Antibody Fv substitutions against a Devosia HemN C-terminal domain-containing protein

Target, the HemN C-terminal domain-containing protein from Devosia: MGRDAVLEGAQPLDIEQLQLLAQGRSATASPQQLARIEAKGWLETVGGIHLITLTGRTLLERRPFNLG

Starting Fv, numbered sequentially along each chain: VH: QVQLVQSGAEVKKPGSSVKVSCKVSGGSFILSTFNWVRQAPGQGLEWMGRINADVGTANYAQKFQGRVTITADESTSTAYMELSSLRSEDTAVYYCARTYGGGSFDIWGQGTMVTVSS VL: DIQMTQSPSSLSASVGDRVTITCQASQDVDDLLNWYQHKPGKAPNLLISDASTLQTGVPSRFSGSGSGTHFTFTISSLQPEDIATYYCQHYLRVSDLTFGQGTKLEIK

Folding the sequences together gives this model.
């Protein structure tokens, strides 16, 4: 099985924030850290509200357990 | 195998608009972000903007803000880039490229030559 | 916007040589920097993502390193098929993505 591009560069903080968003809760990380997650395509910002994307949900489903 | 297939070459007059299409085959459209990159003759690569196919959010390079519109149509698995108020400097090859989680452009379309001339 | 400056703009080297290309960002871009190979008549080809991650199917002679504002791309032993223009590209924010000006690599 080849490298999964959806997981590329994921860190524990990314998983934590995406889990909050997947539960309908607000993100708690800094704007700079959220912009990084957004740049990876795992969240999008609409009207100041952060929304987990389908690739963000896929990351949560497929993530290595060492990321949380 | 995932492919991005773009619409054919176009010749346009100054002041008109062009709309280039980018169809995904063999892969997921909704899990992709589509980017548009152009290369004018003798020049480097220039990013124009992107759209997230899932949420529908688009962002544009400052240089193109107000002239470019990027859209996505899930029902046809096709992304579009429309550039208005064309000038001779817009003559270029236009590429679509995707990201699929992460931030790198792993799959590119074949390019669409757009020529703007009187 | 963040400026990306590549050095050198062009380079001529012999088969077997070690080739080094650098990319300088005007602001800290963390490791959010990619390297592409572009041959005339073809679409660009992703070689390295996030400063140092070699893409599947890309020969191991290609490598990248760096973070922040200074990045290095290396071909450990130049091959004839490596003739191309090479671009770095940052993606720090969804609205701020810039390619370097490119480095044209030729064989002596």
């Amino acid at each position: 099985m080849g490298r999964d591009a959806v997981l590329e560069g994921a860190q524990p903080l990314d998983i934590e924030q995406l889990q909050l968003l997947a539960q309908g809760r607000s993100a708690t990380a800094s704007p700079q850290q959220l912009a990084r997650i957004e740049a990876k395509g795992w969240l999008e910002t609409v009207g100041g509200i952060h929304l987990i994307t389908l690739t963000g949900r896929t990351l949560l489903e497929r993530r290595p357990f060492n990321l949380g | 195998q995932v492919q991005l297939v773009q619409s054919g070459a176009e010749v346009k007059k100054p002041g008109s608009s062009v709309k280039v299409s980018c169809k995904v085959s063999g892969g997921s459209f909704i899990l992709s972000t589509f980017n548009w990159v152009r290369q004018a003759p003798g020049q480097g690569l220039e990013w124009m903007g992107r759209i997230n196919a899932d949420v529908g959010t688009a962002n544009y390079a400052q240089k193109f803000q107000g002239r470019v519109t990027i859209t996505a149509d899930e029902s046809t698995s096709t992304a579009y880039m429309e550039l208005s108020s064309l000038r001779s400097e817009d003559t270029a090859v236009y590429y679509c490229a995707r990201t699929y989680g992460g931030g790198s452009f792993d799959i590119w379309g074949q390019g669409t030559m757009v020529t703007v001339s009187s | 916007d963040i400026q990306m400056t590549q050095s050198p703009s062009s380079l001529s080297a012999s088969v077997g040589d070690r080739v080094t290309i650098t990319c300088q960002a005007s602001q800290d871009v963390d490791d959010l920097l990619n390297w592409y190979q572009h041959k005339p008549g073809k679409a660009p080809n992703l070689l390295i993502s996030d400063a140092s991650t070699l893409q599947t199917g890309v020969p191991s002679r290609f490598s990248g390193s760096g973070s922040g504002t200074h990045f290095t791309f290396t071909i450990s032993s130049l091959q004839p098929e490596d003739i191309a223009t090479y671009y770095c590209q940052h993606y720090l924010r969804v609205s701020d993505l810039t390619f370097g000006q490119g480095t044209k690599l030729e064989i002596k």

All structures here are predicted, and every verdict on binding comes from a computed assessment of the interface rather than a measurement.

1. What happens when VH D54N and VL D50A remove two acids? VH Asp54 hydrogen-bonds to the backbone of target Leu54, and VL Asp50 forms a salt bridge with target Lys40 near the like-charged Glu8. Result: The mutant scores far below the starting design, which remains the current lead. No reliable binding mode emerges; losing the salt bridge may contribute.

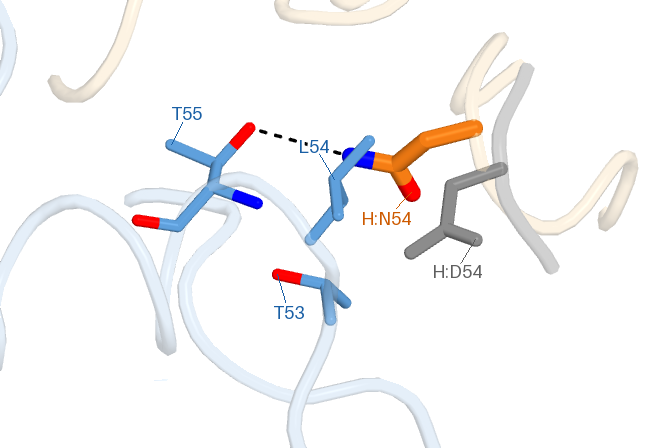
VH D54N near target Thr53, Leu54 and Thr55, with the old side chain gray, the new one orange and the target blue. These views use one predicted model apiece and draw its polar contacts as dashes; only those that persist from model to model count as bonds in the text.

2. How do VH N52H, VH G103L and VL D50R fare? VH Asn52 hydrogen-bonds to target Glu44, VH Gly103 grazes target Ala39 and Lys40, and VL Asp50 pairs with that lysine. Result: They are predicted to be very harmful. The Fv docks differently, with VH His52 at target Glu8 and Lys40, VH Leu103 at target Ala5 and Val6, and VL Arg50 at target Leu54, Thr55 and Thr58. Charge reversal opposite Lys40 may disfavor the original arrangement.

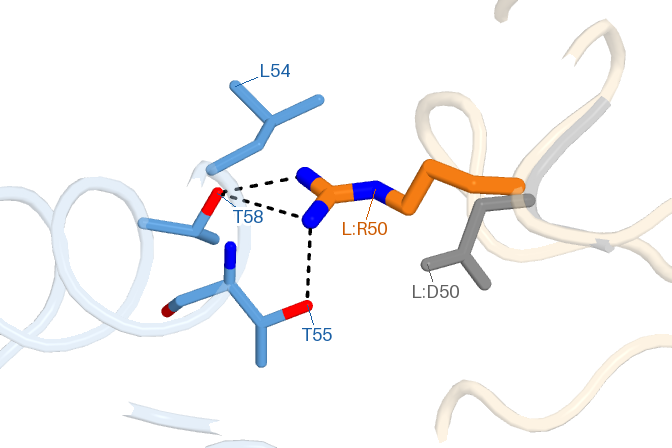
VL D50R with target Leu54, Thr55 and Thr58, the old binder overlaid on the new pose.

3. What do VH R50H and G101T do? VH Arg50 forms a salt bridge with target Glu44, while VH Gly101 in CDR-H3 lies close to target Val6, Lys40 and Trp42. Result: The pair is expected to reduce affinity sharply, and the model cannot place the Fv with confidence. Histidine is shorter than arginine and mostly neutral, and threonine may crowd the loop.

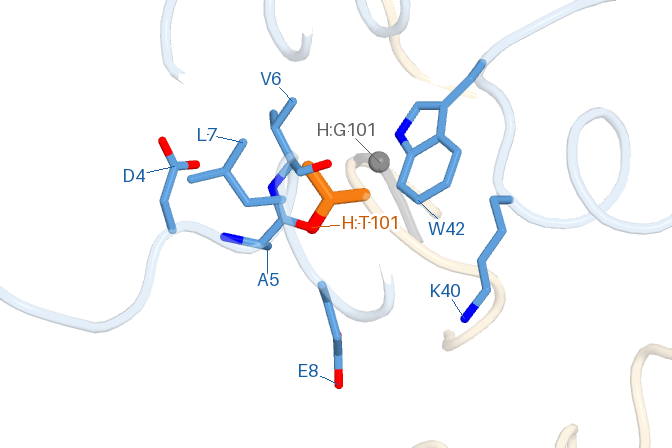
VH G101T overlaid on the earlier pose, near target Val6, Lys40 and Trp42.

4. What about VH G101D with VL L92I? VH Gly101 only brushes the target, as VL Leu92 does at target Ala35 and Ala39. Result: This mutant scores far below the current lead, with no dependable pose. A glycine with little contact may still matter, because it fits tight spaces and allows unusual backbone turns.

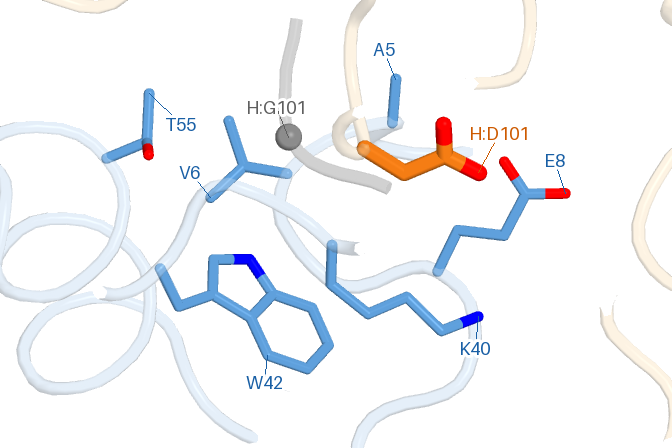
VH G101D overlaid on the earlier pose, near target Val6, Lys40 and Trp42.

5. How does the interface respond to VH S104Y and VL Y91F? VH Ser104 skims target Glu8; VL Tyr91 rests on target Ala39 and Lys40 and hydrogen-bonds to the lysine. Result: The combination is predicted to be harmful. VH Tyr104 gains a hydrogen bond to target Glu8, but VL Phe91 keeps only its packing against target Lys40. The missing hydroxyl may outweigh the gain.

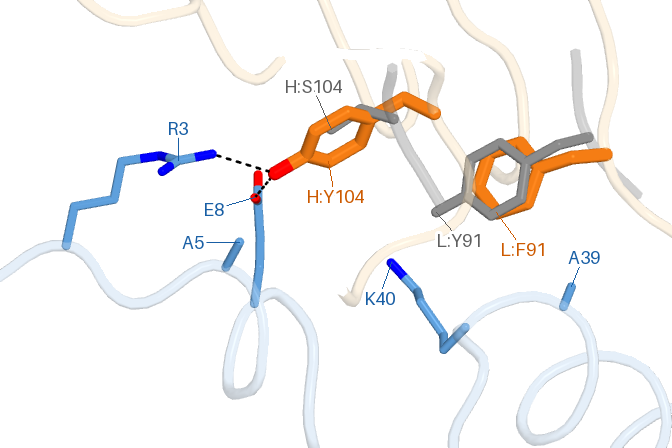
VL Y91F and VH S104Y with target Glu8, Ala39 and Lys40.

6. What if serines come in through VH D54S and VL Y91S? The old residues pack against and hydrogen-bond to target Leu54 and Lys40, respectively. Result: Predicted affinity drops steeply, and no convincing complex forms. Serine probably lacks the reach and bulk to stand in for them.

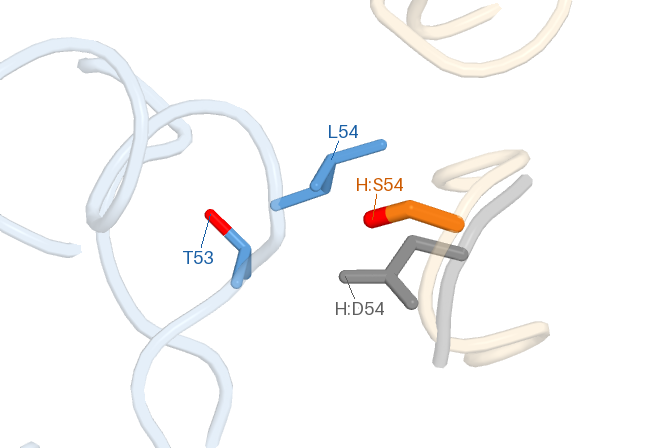
VH D54S near target Thr53 and Leu54.

7. What does VH I30R do alone? VH Ile30, in CDR-H1, leans on target Leu54. Result: It is predicted to be helpful, and the mutant becomes the current lead. VH Arg30 still lies against that leucine, as its long aliphatic stem allows, while VH Thr57 loses a hydrogen bond to target Glu44. The contacts do not explain the gain.

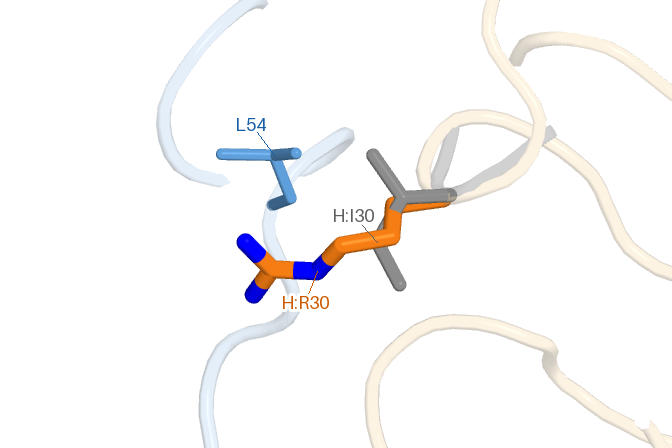
VH I30R beside target Leu54.

8. What follows from VH R30Y and VL T53R? VH Arg30 meets target Leu54, and VL Thr53 makes slight contact with target Glu8. Result: The mutant falls far below the current lead. VH Tyr30 keeps the leucine contact and VL Arg53 forms a salt bridge with target Glu8. However, VH Asp54 shifts its bonding to target Thr55, and VH Gly102 loses its backbone hydrogen bond to target Lys40, losses that may outweigh the new ion pair.

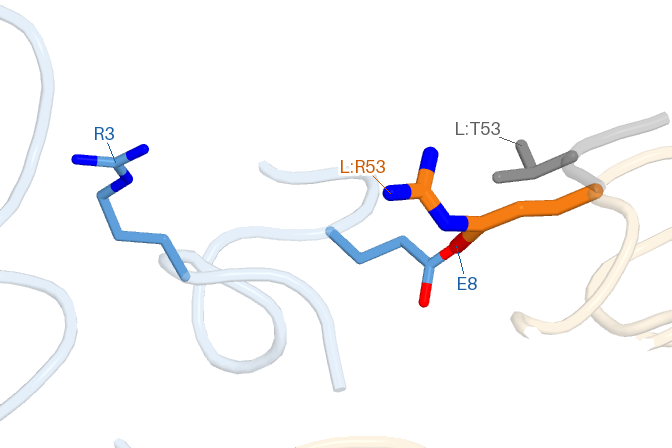
VL T53R with target Arg3 and Glu8.

9. What is the effect of VH G103D? VH Gly103 sits in CDR-H3, just touching target Ala39. Result: This single substitution is expected to reduce affinity greatly, leaving the pose uncertain. The loop probably needs glycine's small size or flexibility here.

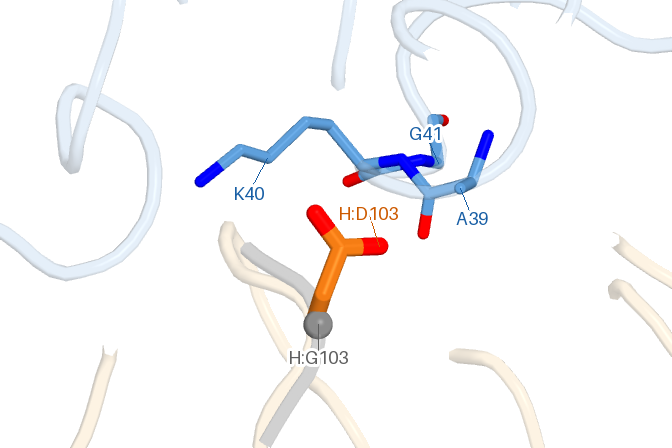
VH G103D overlaid on the earlier pose, near target Ala39, Lys40 and Gly41.

10. How do VH D54F, VL D30W and VL S49K compare with the current lead? VH Asp54 bonds to the target Leu54 backbone, VL Asp30 forms a salt bridge with target Arg36, and framework VL Ser49 grazes target Glu8. Result: The mutant scores far lower. VH Phe54 covers target Thr53 and Leu54, VL Trp30 covers target Gln32 and Arg36, and VL Lys49 pairs with target Glu8. These gains apparently fail to repay the polar bonds both aspartates made.

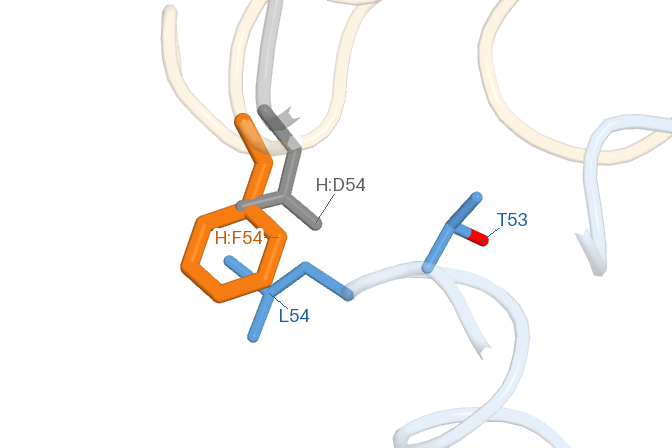
VH D54F with target Thr53 and Leu54.

11. What comes of VL Y91F and R93L in CDR-L3? VL Tyr91 hydrogen-bonds to target Lys40, while VL Arg93 has no consistent partner. Result: The pair is predicted to be very harmful. VL Phe91 packs against target Ala39 and Lys40, and VL Leu93 against target Glu38 and Ala39. Hydrogen bonds to target Lys40 and, from VH Asn52, to target Glu44 disappear, and greasy contact seems a poor substitute.

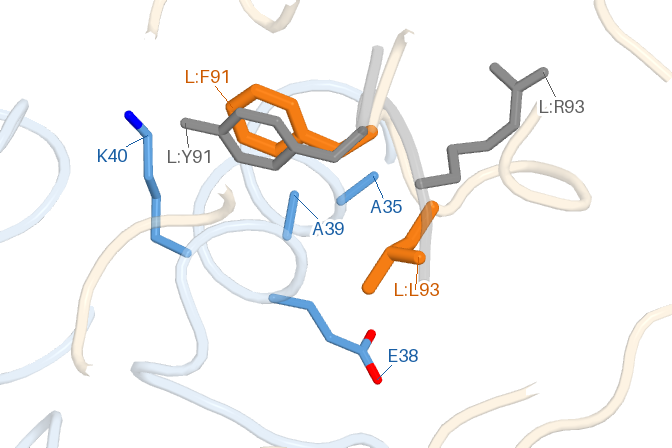
VL Y91F and R93L with target Ala35, Glu38, Ala39 and Lys40.

12. What about VH D54E, VH R98H and VL S49Y together? VH Asp54 bonds to the target Leu54 backbone, VH Arg98 makes no lasting contact, and VL Ser49 skims target Glu8. Result: They are expected to enhance affinity, and all three enter the current lead. VH Glu54 preserves the bond and also reaches target Thr53. VL Tyr49 hydrogen-bonds to target Glu8 and lies against Met1, which VH Ser104 and Asp106 now also engage. VH His98 has no steady partner. Extending the interface while keeping its bonds probably helps, though no one substitution can be credited.

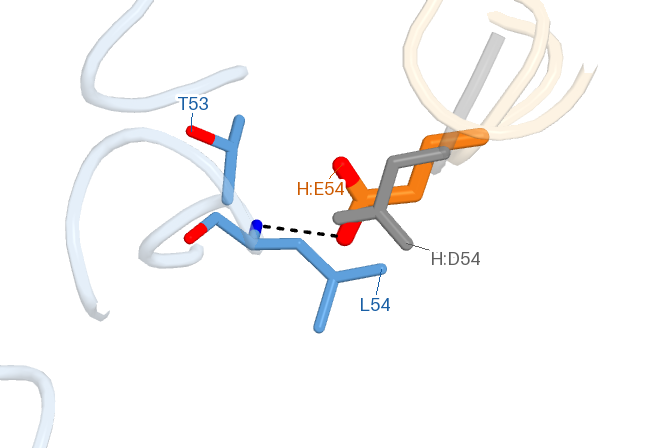
VH D54E with target Thr53 and Leu54.

13. What do VH R50N, N52K and G102D bring? VH Arg50 and Asn52 both hold target Glu44, and VH Gly102 bonds backbone to backbone with target Lys40. Result: A large loss of affinity is predicted, and the pose shifts. VH Asn50 loses touch, VH Lys52 only brushes target Glu44, and VH Asp102 forms a salt bridge with target Arg3 in place of the backbone bond. Releasing the Glu44 and Lys40 anchors is the likely cost.

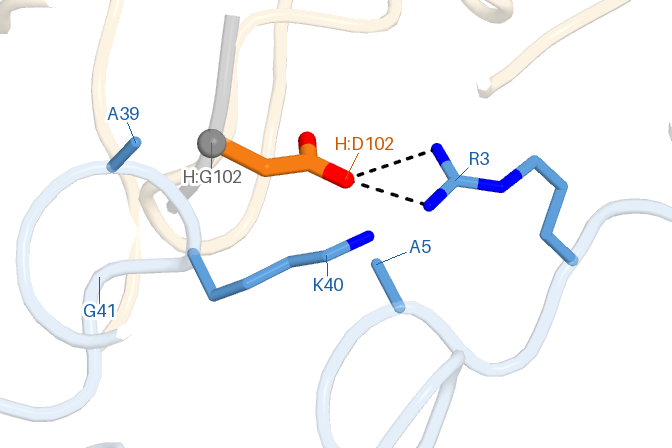
VH G102D with target Arg3, Ala39, Lys40 and Gly41.

14. How do the hydrophobic substitutions VH E54I and G101L fare? VH Glu54 bonds to the target Leu54 backbone, and VH Gly101 lightly touches target Val6, Lys40 and Gly41. Result: The mutant scores far below the current lead and has no trustworthy pose. Isoleucine's side chain cannot hydrogen-bond, and leucine may not fit the loop.

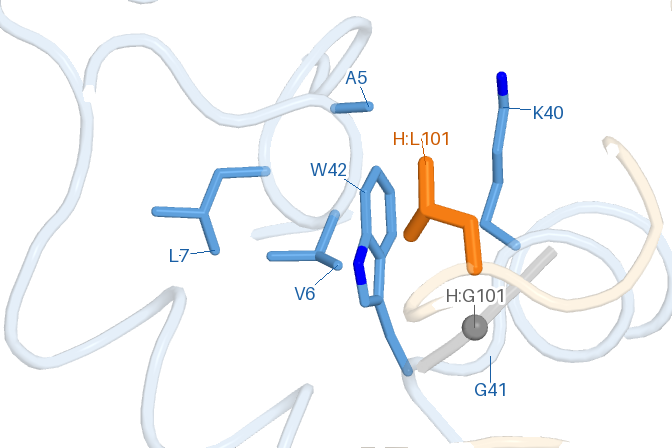
VH G101L near target Val6, Lys40, Gly41 and Trp42.

15. What changes with VH D106E and VL D31K? VH Asp106 bonds to the backbone of target Met1, and VL Asp31 grazes target Arg36. Result: The pair is predicted to be harmless but no better, so the current lead stays. VH Glu106 bonds to the target Gly2 backbone instead, and VL Lys31 has no regular partner. One bond seems simply to replace another.

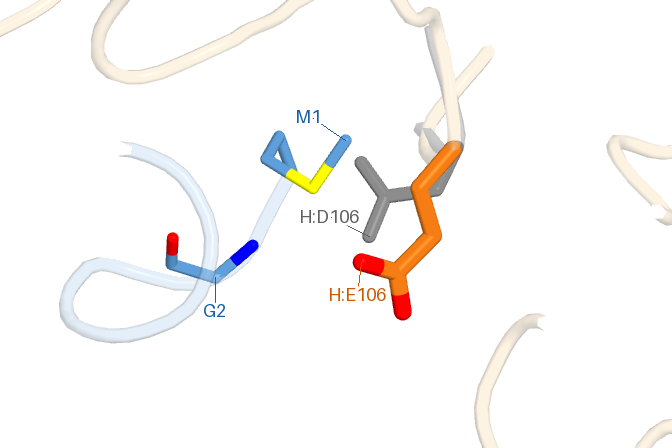
VH D106E with target Met1 and Gly2.

16. What happens with VH L31M and V55Y? VH Leu31 rests on target Arg3 and Leu54, and VH Val55, in CDR-H2, on target Glu44. Result: This mutant scores above the current lead and takes its place. VH Met31 keeps only the leucine contact. VH Tyr55 spreads across target Glu44, Val46, Leu51 and Thr53 and hydrogen-bonds to the Ile52 backbone. A ring with a polar tip plausibly suits these strands, though its effect is not isolated.

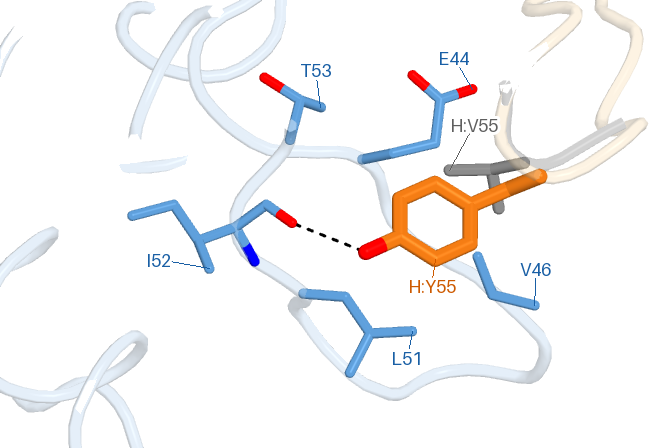
VH V55Y with target Glu44, Val46, Leu51, Ile52 and Thr53.

17. How do VH Y55E, VH G101S and VL Y91P turn out? VH Tyr55 covers the target strands, VH Gly101 lies near target Val6 and Lys40, and VL Tyr91 bonds to that lysine. Result: They are expected to reduce affinity severely, with no credible docking. Both rings and their hydroxyls are gone, and the new glutamate may repel target Glu44.

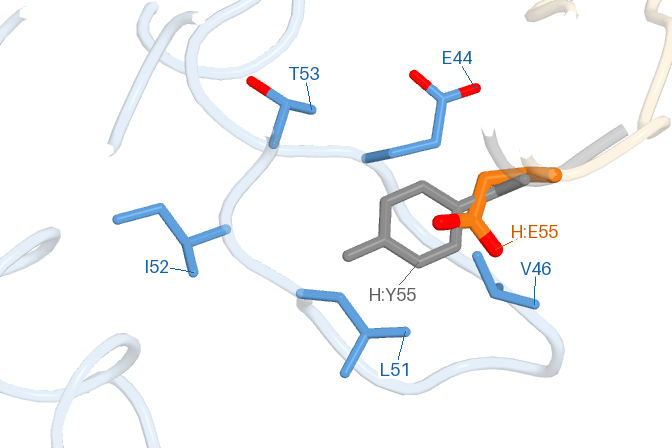
VH Y55E overlaid on the earlier pose, near target Glu44, Val46, Leu51, Ile52 and Thr53.

18. What if VH Y55V and VL Y49S restore the starting residues? VH Tyr55 spans the target strands, and VL Tyr49 contacts target Met1 and Glu8. Result: The reversal is predicted to be harmful. VH Val55 reaches only target Glu44, and VL Ser49 scarcely meets target Met1. This suggests that at least one tyrosine contributes through its packing and hydrogen bond.

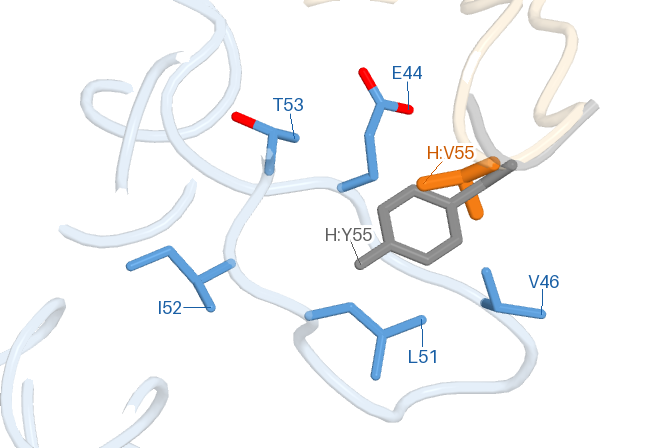
VH Y55V with target Glu44, Val46, Leu51, Ile52 and Thr53.

The best design is mutant 16, carrying VH I30R, L31M, D54E, V55Y and R98H with VL S49Y. It scores far above the start and has a confidently predicted interface.

Final sequence: VH: QVQLVQSGAEVKKPGSSVKVSCKVSGGSFRMSTFNWVRQAPGQGLEWMGRINAEYGTANYAQKFQGRVTITADESTSTAYMELSSLRSEDTAVYYCAHTYGGGSFDIWGQGTMVTVSS VL: DIQMTQSPSSLSASVGDRVTITCQASQDVDDLLNWYQHKPGKAPNLLIYDASTLQTGVPSRFSGSGSGTHFTFTISSLQPEDIATYYCQHYLRVSDLTFGQGTKLEIK

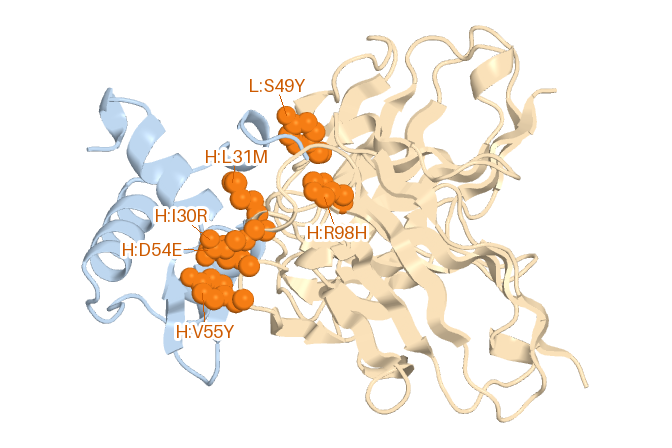
The final complex, with the target pale blue, the binder pale orange and the side chains that differ from the start as orange spheres.

The predictions favor keeping the polar anchors: VH Arg50 and Asn52 at target Glu44, VL Asp30 at target Arg36, and VL Asp50, the VL Tyr91 hydroxyl and the VH Gly102 backbone at target Lys40. Around target Leu54, they favor an acid at VH 54, with long side chains at VH 30 and 31. The interface extends best with tyrosines that both pack and hydrogen-bond, at VH 55 on the target strands and VL 49 at target Met1 and Glu8.

They disfavor replacing the CDR-H3 glycines at VH 101 to 103, trading polar bonds for hydrophobic bulk, and gaining salt bridges at the expense of existing anchors. Most substitutions come in groups, so these preferences are largely inferred; only the benefit of VH I30R and the cost of VH G103D are isolated.